The target, a HolC family DNA polymerase III chi subunit from Francisellaceae: MKVSFRILNSNIDEELMNYITDFVVKGYSPEKRVAILADKTLAKHIDEKLWKDGEDIFIPHFCAINSTEYDKYPNVPVFITDNMFLVLDHDLLINITNLPVNIAKKAPKEIIEIVDQKENRLAVSRKKYVYYKQLGIQPKHEKG

The starting minibinder, 64 residues long: MSEIEKFIEEYYKELSKKLGSEKKAELFETFVKGTFPFLMELGDPEVVADYLNFMFERVKKKFQ

Computed backbone of the complex, before any changes:
Amino acid sequence: MKVSFRILNSNIDEELMNYITDFVVKGYSPEKRVAILADKTLAKHIDEKLWKDGEDIFIPHFCAINSTEYDKYPNVPVFITDNMFLVLDHDLLINITNLPVNIAKKAPKEIIEIVDQKENRLAVSRKKYVYYKQLGIQPKHEKG
Amino acid sequence: MSEIEKFIEEYYKELSKKLGSEKKAELFETFVKGTFPFLMELGDPEVVADYLNFMFERVKKKFQ
Repeated sequence: MKVSFRILNSNIDEELMNYITDFVVKGYSPEKRVAILADKTLAKHIDEKLWKDGEDIFIPHFCAINSTEYDKYPNVPVFITDNMFLVLDHDLLINITNLPVNIAKKAPKEIIEIVDQKENRLAVSRKKYVYYKQLGIQPKHEKG
Repeated sequence: MSEIEKFIEEYYKELSKKLGSEKKAELFETFVKGTFPFLMELGDPEVVADYLNFMFERVKKKFQ
């Protein structure tokens, strides 16, 4: 199980979202299941951007942020959600929430922690790094 | 051609006719083509139709 931190050079939310959607589109494979864990606001923004970008190249995705949506398309190649319990059975989990992924019972094959230059995200990233280290994982750091 | 592949082709073309706009039909076709491997893996016509309807509604709203 791999964990990596991707540290962006910007503190602008739009650039964070552009990075995430570009990353997901460029890495798309129909056989690879990707989850994006985000709060409701960011999840909706990422979803809308993927629909807009889809006018050129569409990738199958679904955003679930409430109880009527959570079970609808769980096997979609790109699954965007605010529910931390629905993202542990994927090939890749991209986490942009303020909490580490609780992998004590079940873990995705790979976790990417996205960090930008906002102070709260930087501070939280240090706590996330400690959490994974305490579980015996050596996280990698990669520049954005 | 598999049964599910034939279903996808026939179903999305029927939906395209309901859009009433060549621009909307081309957009919807782009979405379907991008989604095709996923729809094939689903394999269940009911689930496939549901996702196709989901994309159709997004296209329909795009140019209201």

The site on the target comprised a helix bearing D47, E48 and W51, a strand with H61 and F62, and loops including Y28, P30, E55 to P60, and Y73 to P77. The binder faced it with its second and third helices. All structures and binding outcomes here were computed, not measured. Substitutions are always in the binder, and the partners they contact are the target's.

We began with L42N, at a leucine with no steady partner. The calculation disfavored it. The asparagine only grazed target N75 and the binder moved, with its F31 leaving target W51 and G54. Perhaps the leucine had helped hold the helix in position.

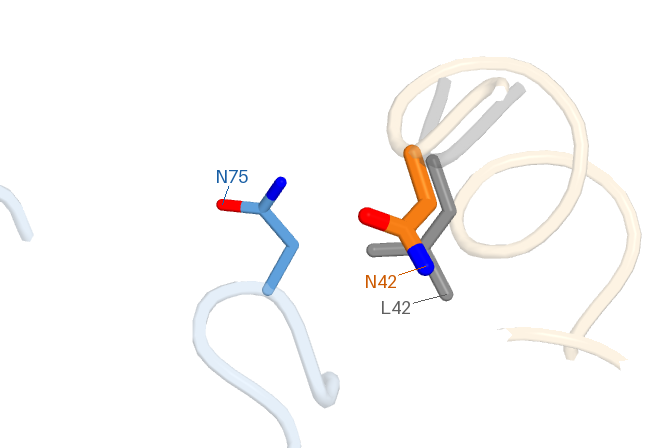
L42N beside target N75, with the old side chain gray, the new one orange and target residues blue. Dashes in these pictures mark polar contacts in a single prediction; only those that persist from model to model count as bonds in the text.

Next came F38Q, R58M and K62R together. Binder F38 had rested on target P60 and N75 to P77, R58 had paired with E48 and leaned on W51, and K62 had paired with E55. Predicted affinity was far lower. No reliable placement emerged, and with both an aromatic ring and a charge removed, blame could not be apportioned.

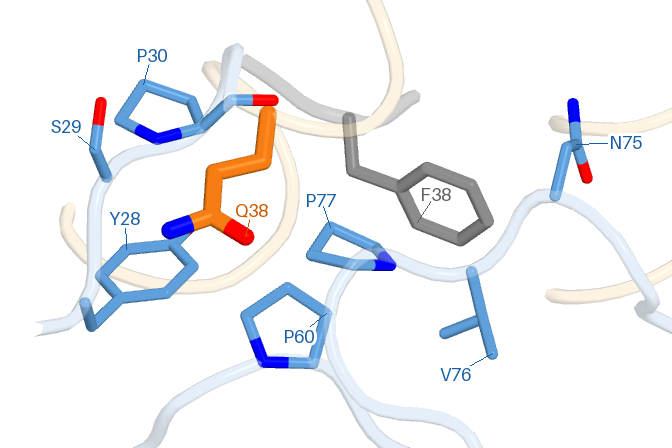
F38Q overlaid on the earlier pose, near target P60, N75, V76 and P77.

L27F enlarged a leucine that lay against target E55. The modelled interaction got much weaker. The ring reached target F58, but binder P37 lost target P30 and binder F38 lost P60, suggesting that the extra bulk unsettled the helix farther along.

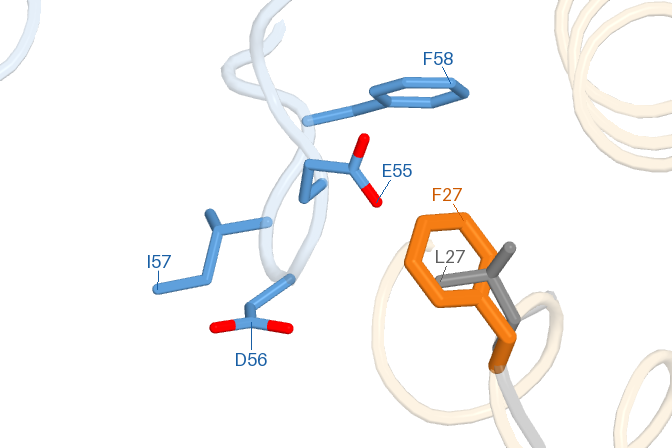
L27F with target E55 to F58.

Then we had Y51R, F54I and K62F. Binder Y51 had hydrogen-bonded to the target's H61 backbone and touched Y73, F54 had met target W51, F62 and Y73, and K62 had paired with E55. This design was strongly disfavored by the calculation. Its position was uncertain; stripping rings from an aromatic cluster was one plausible cause.

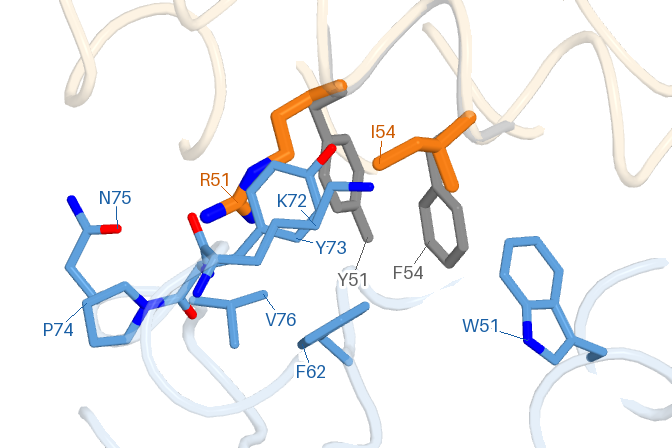
Y51R and F54I overlaid on the earlier pose, near target W51, F62 and Y73.

R58M, on its own, replaced the arginine that formed a salt bridge with target E48 and lay along W51. It was predicted to diminish binding sharply. The binder could not be placed with confidence. Methionine is long and flexible but neutral, so the missing charge seemed responsible.

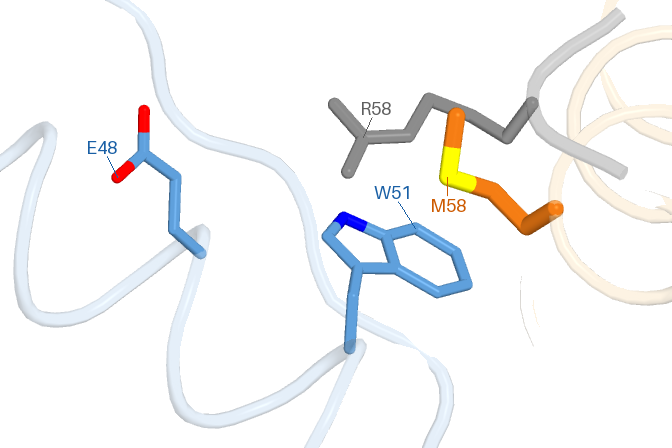
R58M with target E48 and W51.

The next design combined F31Y, F38A and R58K. Binder F31 had touched target W51, G54 and F58, F38 had covered the patch around P60 and P77, and R58 had engaged E48 and W51. Predicted affinity fell a long way. The binder shifted, bringing its tyrosine to target Y28, F58 and I59. The lysine kept only W51 and the alanine merely brushed P30, so lost hydrophobic cover probably contributed.

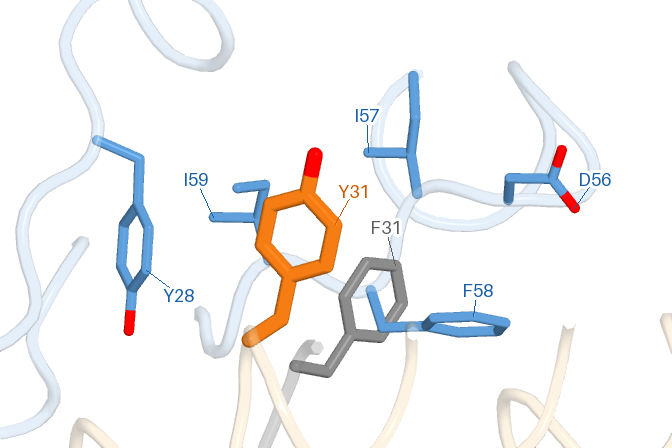
F31Y with target Y28, F58 and I59.

F31K put a lysine in place of that same ring beside target W51, G54 and F58. The calculation favored it, and it became the current lead. The lysine hydrogen-bonded to the backbone of target G54 and E55, lay against I57 and F58, and made a backbone-to-backbone hydrogen bond with F58. Binder F28 and V32 also reached target F58, and binder R58 now paired with D47. An amine on a flexible stalk probably suited this loop's exposed carbonyls, which phenylalanine cannot hydrogen-bond to.

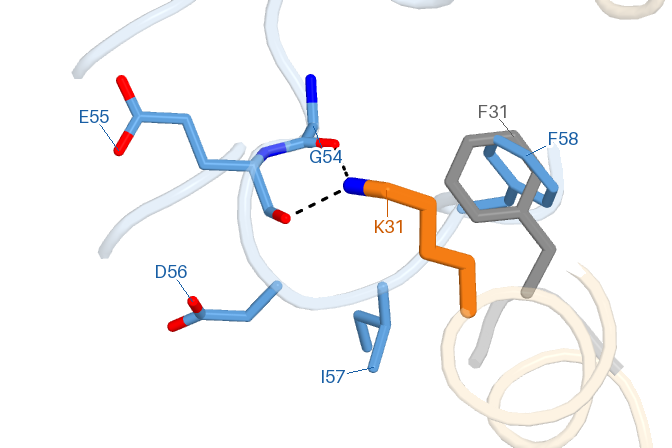
F31K with target G54, E55, I57 and F58.

With K31 carried forward, V47M lengthened a valine that only skimmed target Y73. The modelled interaction weakened greatly. Methionine reached target P74, but binder F28, K31 and F38 lost target F58, I57 and N75, respectively. The new contact apparently came at the expense of the fit elsewhere.

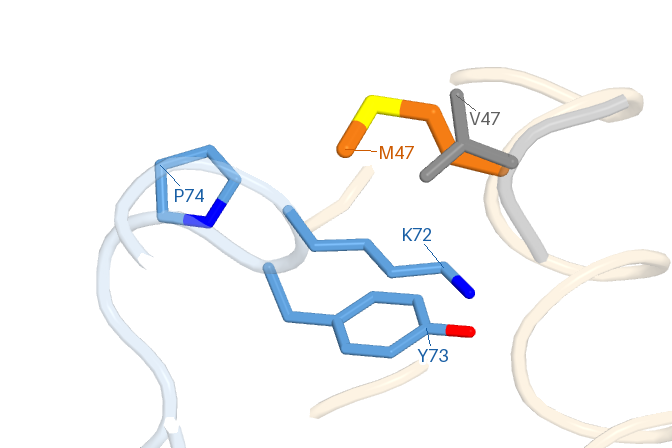
V47M with target K72, Y73 and P74.

V59Y replaced a valine nestled against target W51 and F58. Predicted affinity was much lower. The tyrosine found no lasting partner, and binder K31 lost its hydrogen bond to target E55. The ring was probably too large for the space.

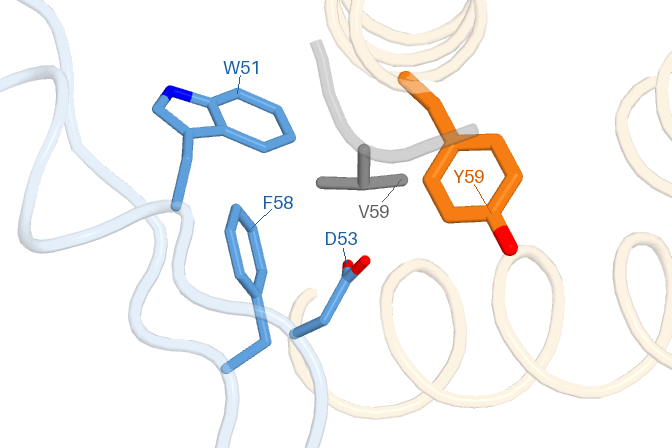
V59Y with target W51, D53 and F58.

R58W exchanged the arginine, now paired with target D47 and resting on W51, for tryptophan. The calculation heavily disfavored it. Contact with W51 survived, but the salt bridge went, as did hydrogen bonds from binder K31. As with methionine, hydrophobic surface seemed a poor replacement for charge beside the target's acids.

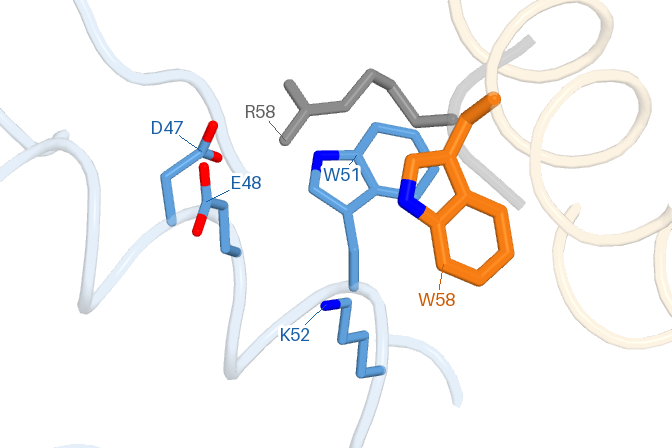
R58W with target D47, E48 and W51.

F54Y added a hydroxyl to the ring touching target W51 and F62. Predicted affinity was essentially unchanged, and the current lead stayed. Tyrosine kept the same partners, suggesting that the ring did the work and the hydroxyl was simply tolerated.

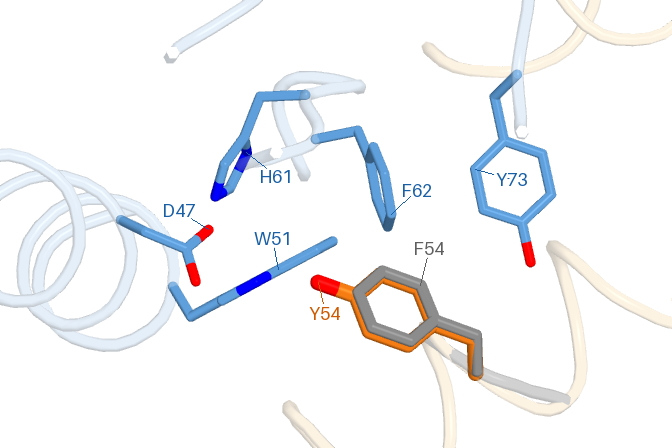
F54Y with target W51, H61 and F62.

R58K, this time alone, again altered the arginine at target D47 and W51. The modelled interaction held about level, leaving the current lead in place. Lysine still lay along W51, though without the salt bridge. A positive charge near target D47 and E48 may therefore have mattered more than one exact pairing.

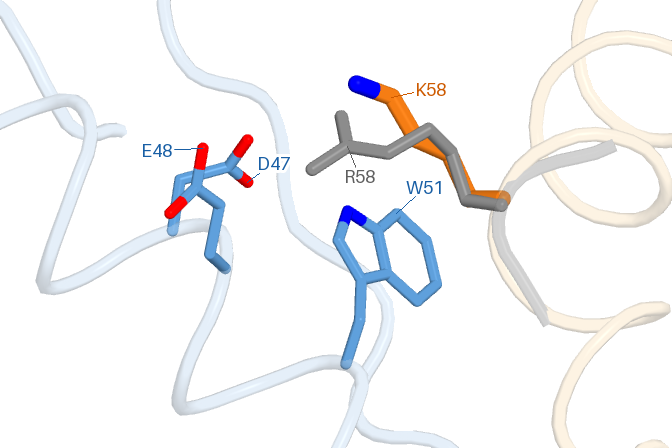
R58K with target D47, E48 and W51.

Then came F38L, R58G and K62R. Binder F38 had covered target P60 and N75 to P77, R58 had engaged D47 and W51, and K62 had lightly touched the surface around W51 and F58. The set was predicted to diminish binding severely. Leucine kept all but N75, glycine hardly reached W51, and the new R62 took over D47 and E48. But the binder moved and its K31 lost loop contacts, so relocating the charge apparently failed to compensate.

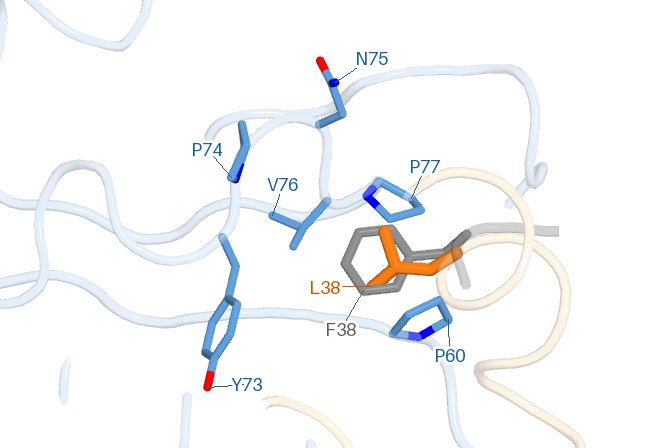
F38L with target P60, N75, V76 and P77.

F28M, D50R and R58I changed the binder's contacts with target F58, with Y73 through a hydrogen bond, and with D47 and W51, respectively. Predicted affinity dropped steeply. No dependable arrangement was found. Losing the charge at binder position 58 fitted the earlier pattern, though either companion could also have hurt.

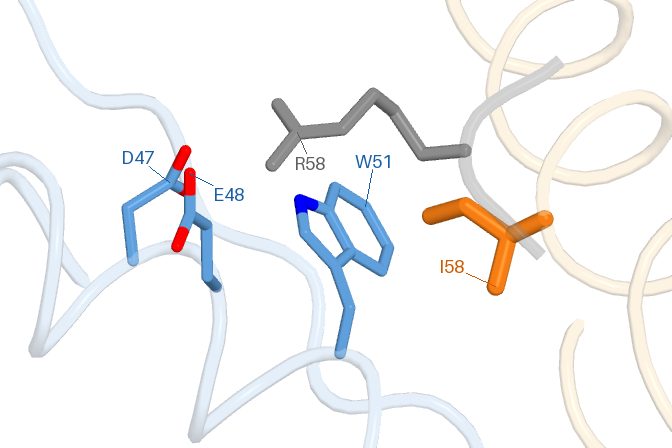
R58I overlaid on the earlier pose, near target D47, E48 and W51.

The next design brought together G34I, V47M and F54Y. Binder G34 had scarcely touched target Y28, I57, F58 and P60, V47 had skimmed Y73, and F54 had met W51 and F62. The combination was predicted to boost binding, and it became the current lead, retaining K31. Isoleucine settled against target Y28, F58 and I59, methionine reached P74, and tyrosine kept its partners. Binder E41 also gained a hydrogen bond to target N75. Singly, V47M had been strongly disfavored and F54Y neutral, so isoleucine filling a hydrophobic gap was an appealing explanation. However, G34I was never tried alone, and the substitutions may have depended on one another.

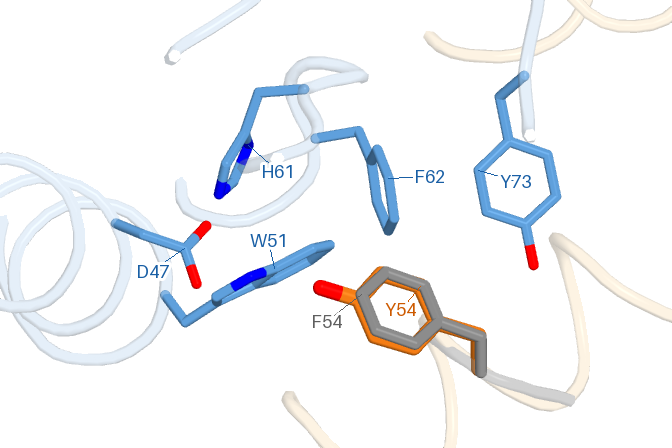
F54Y with target D47, W51, F62 and Y73.

On that background came E14Y, K23R and R58Q. Binder E14 and K23 had no regular partners, while R58 engaged target D47 and W51. The modelled interaction became far weaker. The first two positions stayed clear of the target, and glutamine kept W51 without the salt bridge. Binder F28 and V32 lost target F58, and I34 lost Y28. The neutral glutamine was the likeliest cause, though it was not isolated.

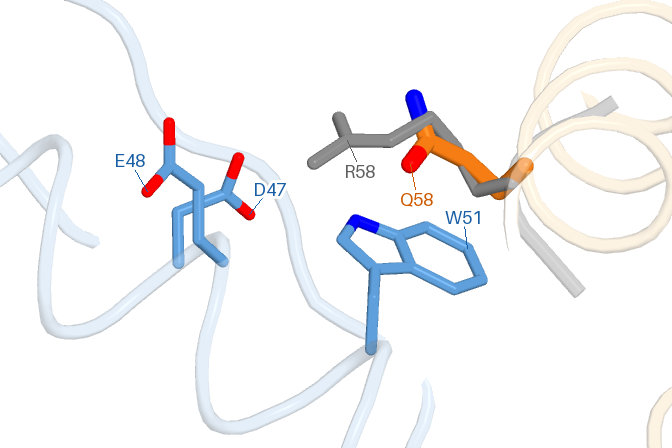
R58Q with target D47, E48 and W51.

T35A and P37K, at residues resting on target P60 and P30 respectively, were also combined with R58Q at the arginine engaging D47 and W51. Again, predicted affinity was far lower. Alanine kept P60, and lysine kept P30 while adding a salt bridge to target E31. Yet the D47 pairing and the same contacts with target F58 and Y28 disappeared, pointing toward the shared glutamine.

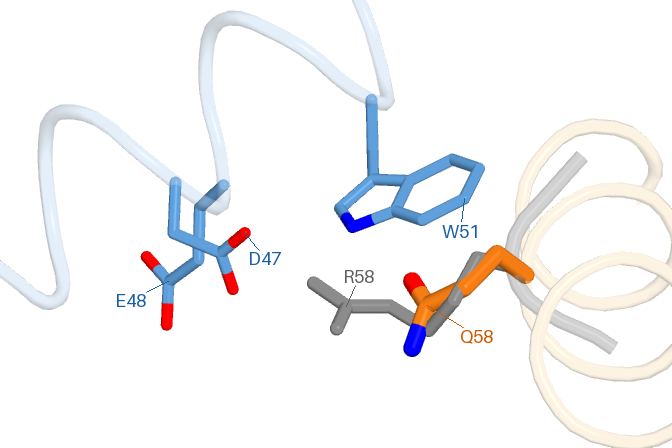
R58Q in this combination, with target D47, E48 and W51.

L27I, V59Y and K62L followed. Binder L27 had no steady partner by now, V59 touched target W51, I57 and F58, and K62 hydrogen-bonded to the K52 backbone and touched I57. The design was disfavored by the calculation. Isoleucine remained unengaged, leucine met target W51, and tyrosine touched W51 and hydrogen-bonded to the G54 backbone. Contacts with target F58 and Y28 were lost, perhaps because the tyrosine again crowded the interface.

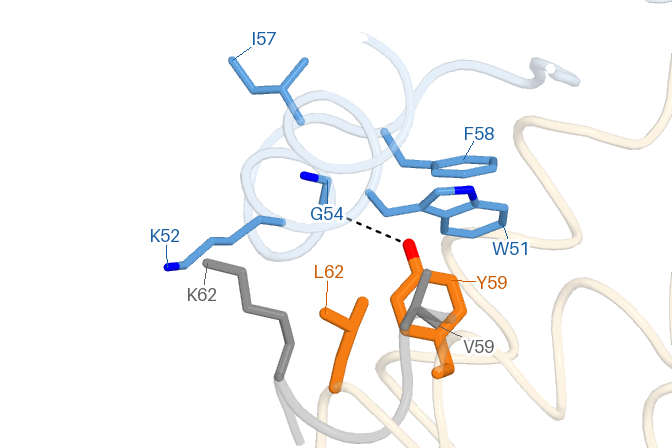
V59Y and K62L with target W51, K52, G54, I57 and F58.

The best design overall carried F31K, G34I, V47M and F54Y. Its predicted affinity was far higher than the start's, and its interface was modelled with confidence.

Its sequence: MSEIEKFIEEYYKELSKKLGSEKKAELFETKVKITFPFLMELGDPEMVADYLNYMFERVKKKFQ

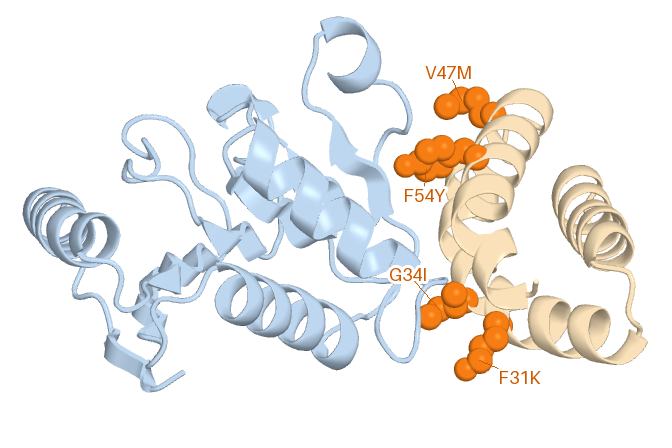
The final complex, with the target pale blue, the binder pale orange and side chains that differ from the start as orange spheres.

So what did this target want? The predictions favored hydrophobic cover around target F58, supplied by binder F28, V32, I34, M55, F63 and a compact V59. Beside that loop they favored lysine at binder position 31, although its side-chain hydrogen bonds were no longer evident in the final model. Target W51 was best met by a ring at binder position 54, phenylalanine or tyrosine, and a long, positive side chain at 58, arginine or lysine, near the target's D47 and E48. The favored designs also kept binder F38 over the target's P60 and P77 patch, Y51 at the H61 backbone and D50 at Y73, though none of these was tested singly.

The predictions argued against neutral residues at binder position 58, bulky rings at 27 or 59, and asparagine at 42. Methionine at 47 was favored only alongside I34 and Y54. Above all, a new contact was seldom predicted to help when it displaced those already in place.